The target is nicotinamidase from Porphyromonadaceae, and the sequence modelled here may be only one domain of it.

Target sequence: MNVLLIVDPQNDFITGTLPVPGATAAMDYITAWTREHHAEYDAIIITMDQHPADHCSFEVQGGQWPIHCVRFTVGAALYPPLADVIMDLKRKGMNVLFIPKAMTRQKDAYSAFHDAVPDLLMNAMRVDIAGLAGDYCVKCTIEDLRRLLHITEIRTIDQGIAWIGEPQPLL

The starting binder, a 74-residue minibinder: MKSFAEQFAEAIEEAAGDPERFVKIVQQVLATLEDSGEEVTDEDIEELIEYLEDEGRPEYAAAARRVLDERRRR

Modelled complex:
């Protein structure tokens, strides 16, 4: 089983309140990648920040970030070109799984997988990873997958990753 | 405390009068809630449709009704 994992491909990290440098180019790359290579995968997993409006990570609540990825808003929605590909594949029967994270006021999470992974990932032979940001949610996701997955080859799609700071080795 | 329909208030404005843009947001939200095990009923979507009509957005309401119709065919 091969899985494409796209971390937090959401508007607030691209054009919205917390833009990541180079995010548009990375998301365009992974959009084209998904369109051209989806048949190589048995499943696609999308992780997403889905915050309440008063989330602890926000500056107005004492956190470090501007308000971002609030549930039900355009900021939390997927980058539109990627969303078009992903939602079309899901409608046509591709195994696409959305995994929201950091949904309660008191708890933040850069990775969706700190405590557990779905069976889909547990049984995967290969996971190809892209998304936003390389030094935050992507890094934390890879750290959790390396800790929790034992048979899985983890690869990055480097051109589909954008970084807040300097790029660094993920593997 | 906001109702299910009222949670879309910002998305209504952000869609800038484009019903297909709005419906794409609704479809993503519904898919995400379903995958996370949160319950969304046909009545919740009916309430959203009524809310959109009351807000003077009949084009959004018609697009949301198509989403409900597709959901019922599953």
């Amino acid at each position: 089983m091969n899985v494409l994992l796209i971390v937090d491909p959401q508007n607030d990290f691209i054009t919205g309140t917390l833009p990541v440098p180079g995010a548009t180019a990375a998301m365009d790359y992974i959009t084209a990648w998904t369109r051209e290579h989806h048949a190589e995968y048995d499943a696609i997993i999308i992780t997403m920040d889905q915050h309440p409006a008063d989330h602890c990570s926000f500056e107005v609540q004492g956190g470090q970030w501007p308000i971002h990825c609030v549930r039900f808003t355009v900021g939390a929605a997927l980058y539109p070109p990627l969303a078009d590909v992903i939602m079309d594949l899901k409608r046509k029967g591709m195994n696409v799984l959305f995994i929201p994270k950091a949904m309660t006021r008191q708890k933040d999470a850069y990775s969706a997988f700190h405590d557990a992974v779905p069976d889909l990932l547990m049984n995967a032979m290969r996971v190809d990873i892209a998304g936003l940001a390389g030094d935050y949610c992507v890094k934390c996701t890879i750290e959790d997958l390396r800790r929790l997955l034992h048979i899985t080859e983890i690869r990055t799609i480097d051109q589909g990753i954008a970084w807040i700071g300097e790029p660094q080795p993920l593997l | 405390m906001k109702s299910f329909a009222e949670q879309f208030a910002e998305a209504i404005e952000e869609a800038a009068g484009d019903p297909e843009r709005f419906v794409k947001i609704v479809q993503q939200v519904l898919a995400t809630l379903e995958d996370s095990g949160e319950e969304v009923t046909d009545e919740d979507i009916e309430e959203l449709i009524e809310y959109l009509e009351d807000e003077g957005r009949p084009e959004y309401a018609a697009a949301a009704r198509r989403v409900l119709d597709e959901r019922r065919r599953r």

Nobody measured binding here: the structures, and the effects of every change, are what a structure prediction model computed.

The first round made three swaps in the starting design: Q7V and F8M on helix 1, and Q28Y on helix 2. Q7 and F8 both packed against the target's F72, while Q28 hydrogen-bonded through its side chain to the backbone of L78 and lay against L78 and M87. The triple variant ranked far worse, so the starting design remained the incumbent. The model no longer placed the binder with confidence, leaving no new contacts to read. Tyrosine cannot replace glutamine's amide, which may have mattered, but the three swaps can't be separated.

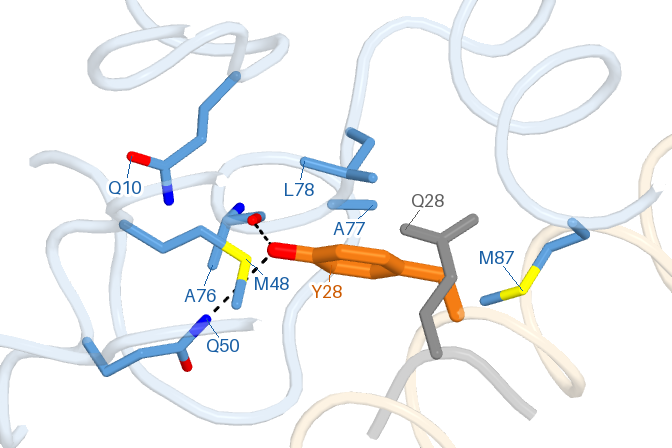
Close-up of Q28Y with the target's Q10, M48, Q50, A76, A77, L78 and M87; the old side chain is gray, the new one orange and the target blue. These views use one predicted model apiece and draw its polar contacts as dashes; the text counts only contacts that most of the models share.

The second round was a single swap on helix 1, E14Q. E14 packed on the target's V74 and its side chain hydrogen-bonded to that residue's backbone. The variant ranked better and became the new incumbent. Q14 kept both contacts, so the contact list doesn't explain the gain. One plausible reading is that glutamine preserves the hydrogen bond without placing a negative charge beside a nonpolar residue.

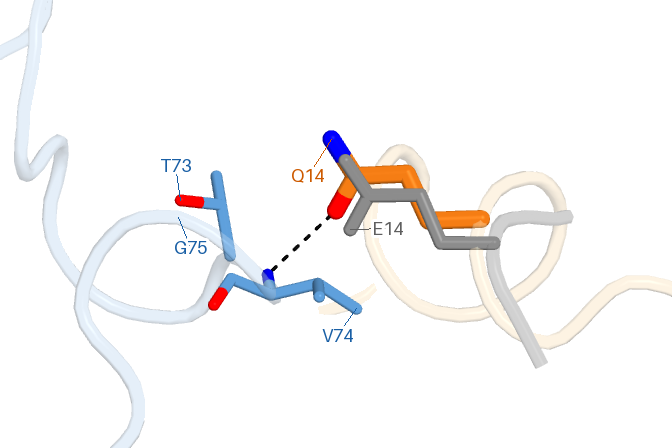
Close-up of E14Q with the target's T73, V74 and G75.

Next came S36I, near the end of helix 2, where the small, polar S36 packed on the target's P100. The swap was predicted to impair binding severely, and the incumbent stayed. I36 still reached P100 and added Q50, but the whole pose shifted. L33 gained a contact with F72, while Q14 lost its hydrogen bond to V74 and Q28 lost its packing on L78 and M87. The bulkier side chain probably didn't fit here without displacing the binder, at a cost to contacts far from the swap.

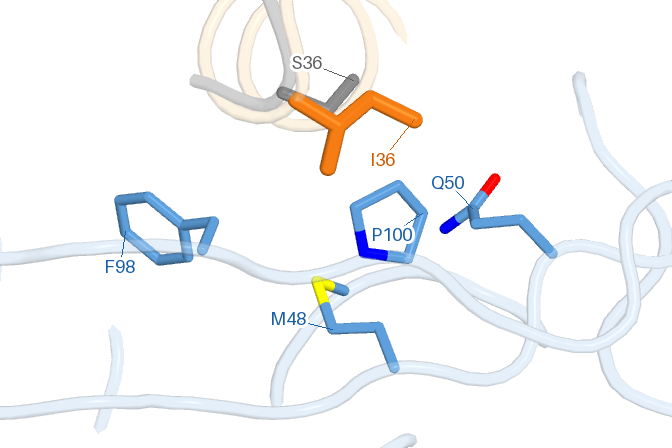
Close-up of S36I, with the old binder laid onto the new pose, showing the target's M48, Q50, F98 and P100.

The fourth round combined F8Y, K24L and D35A. F8 packed on the target's F72 and K24 formed a salt bridge with D84. D35 did several jobs at once: a salt bridge with K90, a side-chain hydrogen bond to the backbone of F98, and packing on L97 and F98. Together the swaps were expected to make a far weaker binder, and the incumbent was kept. Confidence in the pose was lost. Two of the swaps removed charges that had been paired with the target, a likely contributor, though the round can't apportion the damage.

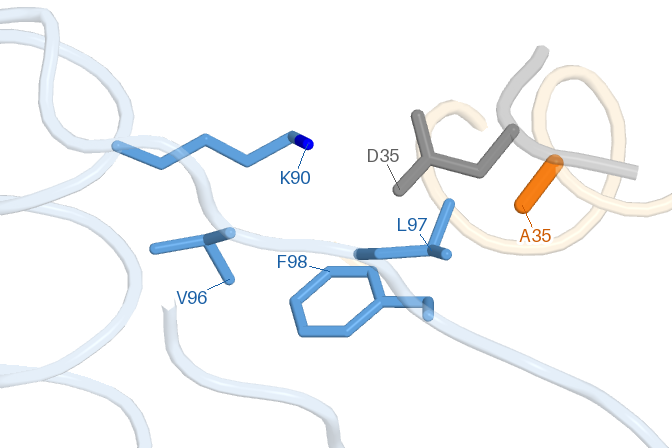
Close-up of D35A, with the variant laid onto the earlier design's pose, showing the target's K90, V96, L97 and F98.

V29I was tried alone. V29, on helix 2, packed on the target's F72, and isoleucine is just as greasy but one carbon larger. It ranked far worse, and the incumbent held. The model found no reliable placement for the variant. Since hydrophobicity hardly changed, the extra bulk is the natural suspect, though there is no trustworthy pose in which to check it.

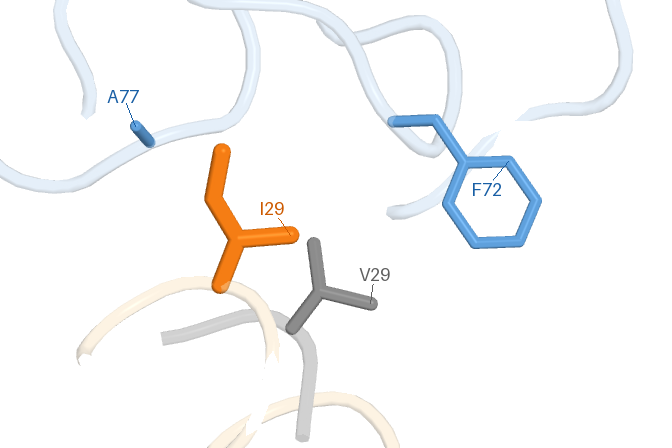
Close-up of V29I with the target's F72 and A77.

Position 14 was then revisited with Q14M, which replaced the side chain that hydrogen-bonded to the backbone of V74 and packed on the same residue. Predicted affinity fell sharply, and the swap was dropped. Here too the binding pose became uncertain. Methionine is similar in length but cannot make that hydrogen bond, so the loss of polarity is the likely problem.

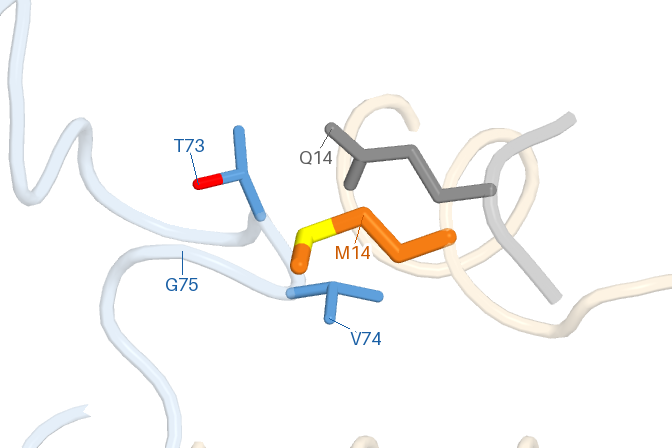
Close-up of Q14M, with the variant laid onto the earlier design's pose, showing the target's T73, V74 and G75.

Another triple followed: A11Q, Q28L and D35Y. A11 only grazed the target's F72 and T73. Q28 still had its hydrogen bond to the backbone of L78 and its packing on L78 and M87, and D35 its salt bridge with K90, hydrogen bond to F98 and packing on L97 and F98. The variant ranked far worse and was not carried forward. No dependable interface was predicted. Leucine removes an amide and tyrosine a negative charge, either of which could hurt, but the round doesn't say which did.

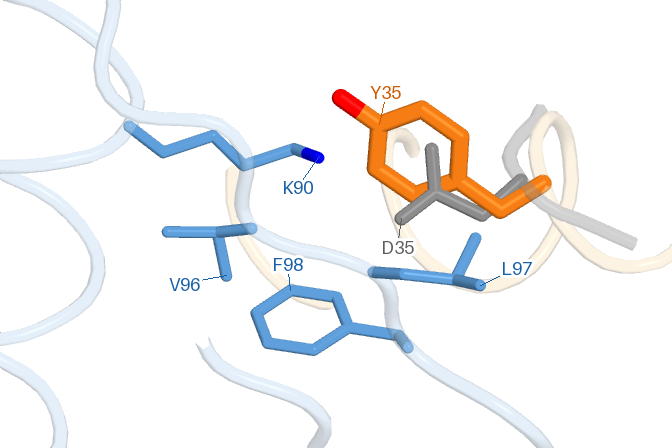
Close-up of D35Y, with the variant laid onto the earlier design's pose, showing the target's K90, V96, L97 and F98.

Round eight brought Q7K, R21Y and T32V. Q7 packed on the target's F72, R21 made only slight contact with V74, and T32 packed on M48, F98 and P100. This combination was predicted to improve binding and became the new incumbent. K7 and V32 kept the contacts of the residues they replaced. Y21 was the visible change, with a hydrogen bond to N11 and packing on V74 and P80. An aromatic side chain with a hydroxyl suits such a mixed patch, so Y21 may have helped, but the swaps came as a set.

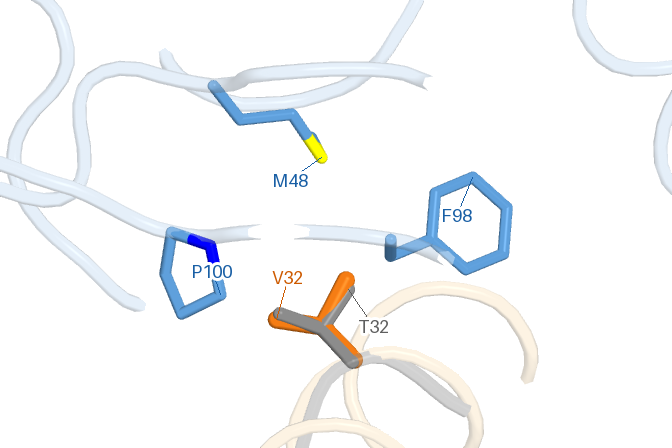
Close-up of T32V with the target's M48, F98 and P100.

The next variant carried F8W, A11S and D35E. F8 packed on the target's F72, A11 lay at the edge of F72 and T73, and D35 held K90 and F98 as before while packing on L97 and F98. It was expected to bind far more weakly, and the incumbent stayed. W8 held no lasting contact with the target, and S11 remained peripheral, now also near V74. E35 still packed on L97 and F98 but lost both the salt bridge and the hydrogen bond, and S36 came away from P100. Glutamate has the same charge as aspartate, so its extra length may be at fault, with the share owed to W8 unknown.

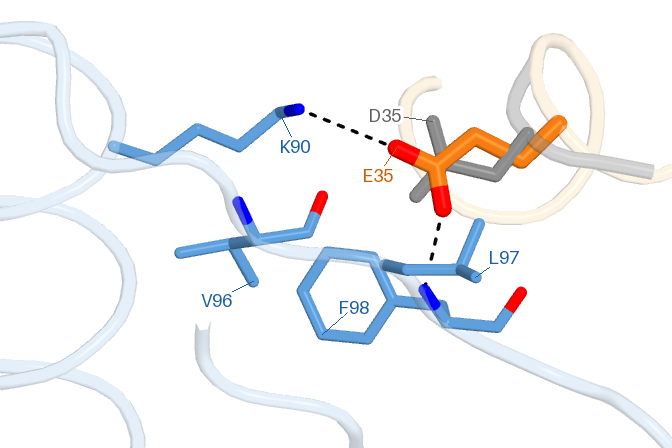
Close-up of D35E with the target's K90, V96, L97 and F98.

F4I tested the start of helix 1, where F4 packed on the target's F72. The variant ranked worse, and F4 was retained. I4 made no stable contact with the target. Losing an aromatic side chain that could lie against another aromatic probably explains it.

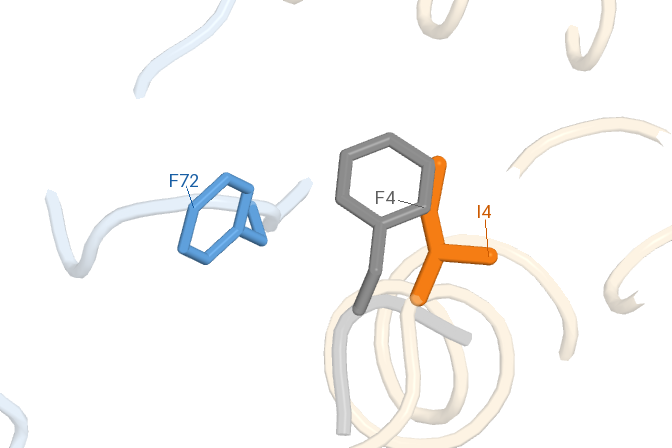
Close-up of F4I with the target's F72.

Q28T changed position 28 by itself, replacing the residue that hydrogen-bonded to the backbone of L78 and packed on L78 and M87. The swap was predicted to reduce affinity greatly, and Q28 was kept. T28 still touched L78 but lost the hydrogen bond and M87. Threonine is polar too, but probably too short to cover the same ground.

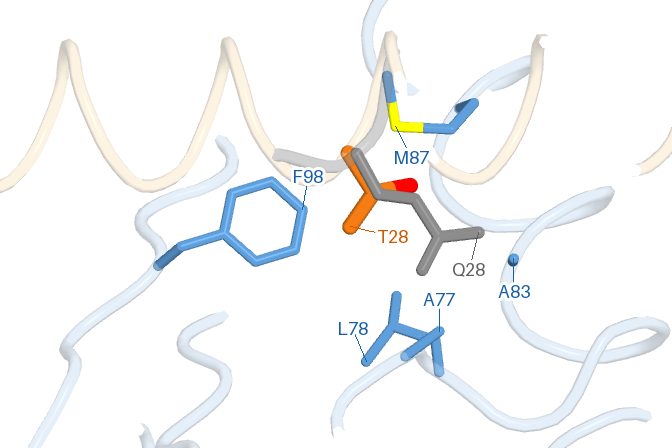
Close-up of Q28T with the target's A77, L78, A83, M87 and F98.

K7V, A11V and Q28L were then combined. K7 packed on the target's F72, A11 sat at the margin of F72 and T73, and Q28 had the contacts just described. The triple ranked far worse, leaving the incumbent in place. V7 stayed on F72 and V11 barely met it. L28 packed on A77, L78 and F98, but without the hydrogen bond or M87. Elsewhere Q14 gained T73, while F8 lost F72, E10 lost T73 and I25 lost V74. More greasy contact at position 28 evidently didn't compensate for the rest, and the lost hydrogen bond is a reasonable part of the explanation.

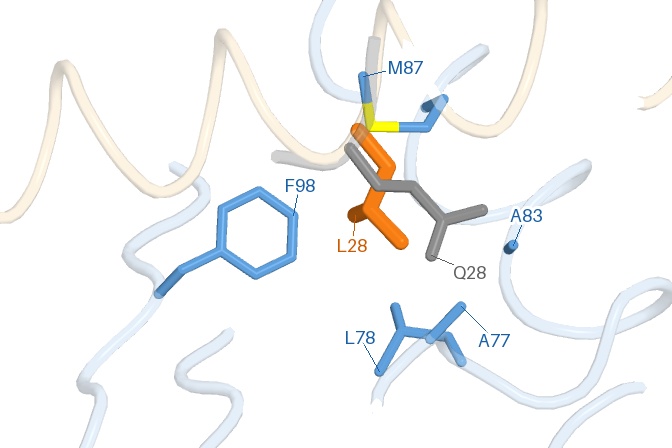
Close-up of Q28L with the target's A77, L78, A83, M87 and F98.

A31F put a large aromatic in place of a small alanine that packed on the target's F98. Its rank was essentially unchanged, so the incumbent was not replaced. F31 touched M87, K90 and F98, but V32 lost its contact with M48. The gain in surface may have been offset by that loss.

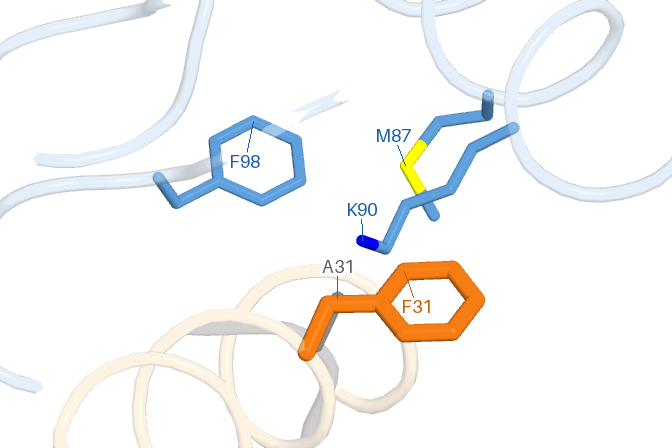
Close-up of A31F with the target's M87, K90 and F98.

Q27A trimmed a helix 2 residue that just brushed the target's M87. Predicted binding was about the same, and the incumbent stood. A27 brushed M87 in the same way, which suggests that the longer polar side chain contributed little.

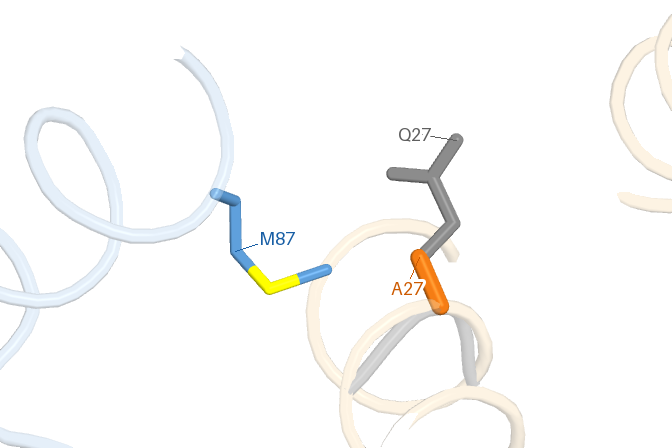
Close-up of Q27A with the target's M87.

K7Q restored the original glutamine at a position where lysine packed on the target's F72. The two were predicted to bind about equally well, and the incumbent kept its lysine. Q7 packed on F72 as well. The charge therefore seems to matter little here, and Q7K is unlikely to have driven the gain in round eight.

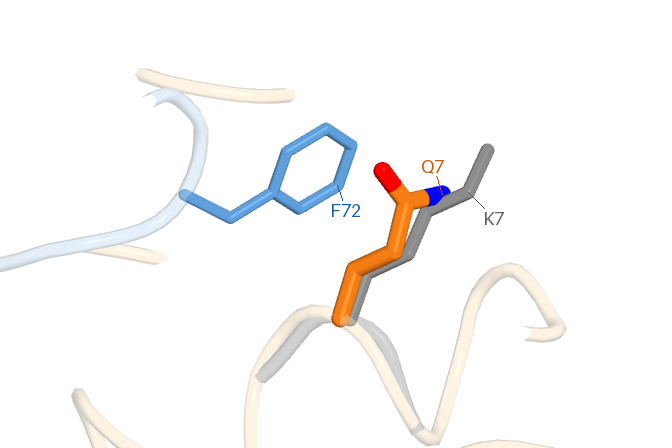
Close-up of K7Q with the target's F72.

The following round joined E10Y, Y21M and L33Q. E10 packed on the target's T73, Y21 hydrogen-bonded to N11 and packed on V74 and P80, and L33 packed on F72. The variant was expected to be a weaker binder and was set aside. Y10 kept T73. M21 kept V74 but lost N11 and P80, and Q33 only skimmed R71 and F72. Methionine can't replace tyrosine's hydroxyl, and glutamine is a poor match for an aromatic surface; either could account for the drop.

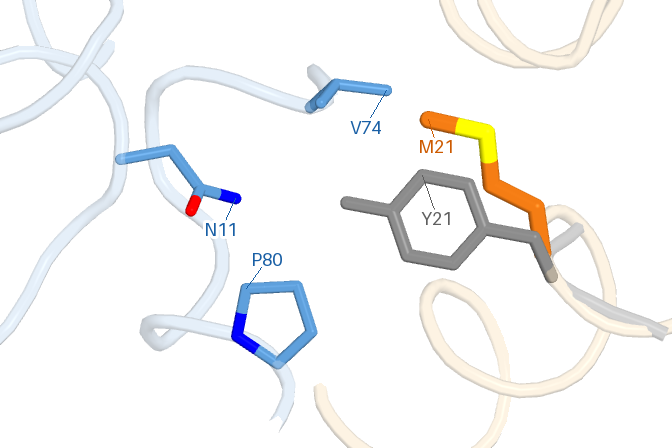
Close-up of Y21M with the target's N11, V74 and P80.

The last round made three hydrophobic adjustments: F4Y, V32L and L33V. F4 and L33 both packed on the target's F72, and V32 packed on M48, F98 and P100. The variant ranked worse and the incumbent was retained. Y4 hardly reached F72 and V33 had no lasting contact. L32 exchanged M48 for Q50 while keeping F98 and P100. I25 also lost V74, D35 its packing on F98, and S36 its contact with P100. Small changes in side-chain size seem to have loosened the packing, though no single swap can be blamed.

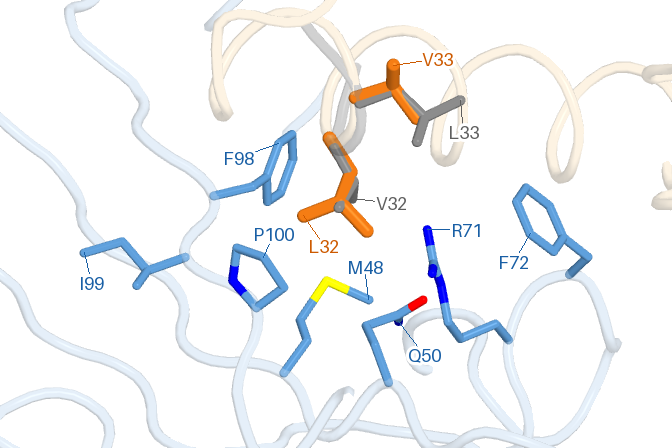
Close-up of V32L and L33V with the target's M48, Q50, R71, F72, F98, I99 and P100.

The best design overall was therefore the one from round eight, which differs from the start by Q7K, E14Q, R21Y and T32V and is predicted to be the stronger binder: MKSFAEKFAEAIEQAAGDPEYFVKIVQQVLAVLEDSGEEVTDEDIEELIEYLEDEGRPEYAAAARRVLDERRRR

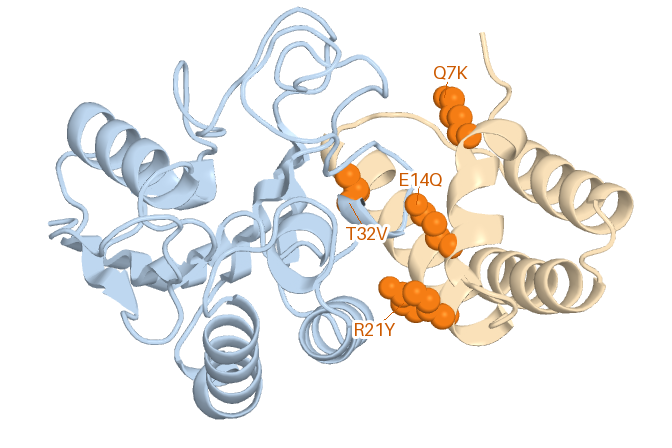
The whole final complex, with the target pale blue, the binder pale orange and the side chains that differ from the start shown as orange spheres.

What the predictions favor is a two-helix surface that surrounds the target's F72 with hydrophobic side chains and places a few polar groups precisely around it. Phenylalanine at 4 and valine at 29 have the clearest support, since replacing either with isoleucine alone did harm. F8 and L33 look worth keeping, but their replacements were only tested in company. Position 7 accepts lysine or glutamine equally. Position 14 wants a neutral side chain that can hydrogen-bond to the backbone of V74: glutamine beat glutamate, and methionine failed. Position 28 also wants glutamine, because threonine alone was much worse and both variants with leucine did badly. D35 appears to need its exact length and charge to serve K90 and F98, although alanine, tyrosine and glutamate were all tried alongside other swaps. Tyrosine at 21 and valine at 32 belong to the best design, but their separate contributions remain unresolved. Keep S36 small, since isoleucine there shifted the whole pose. Positions 27 and 31 are more forgiving. Above all, avoid adding bulk where the fit is already close, or giving up a hydrogen bond for more greasy contact.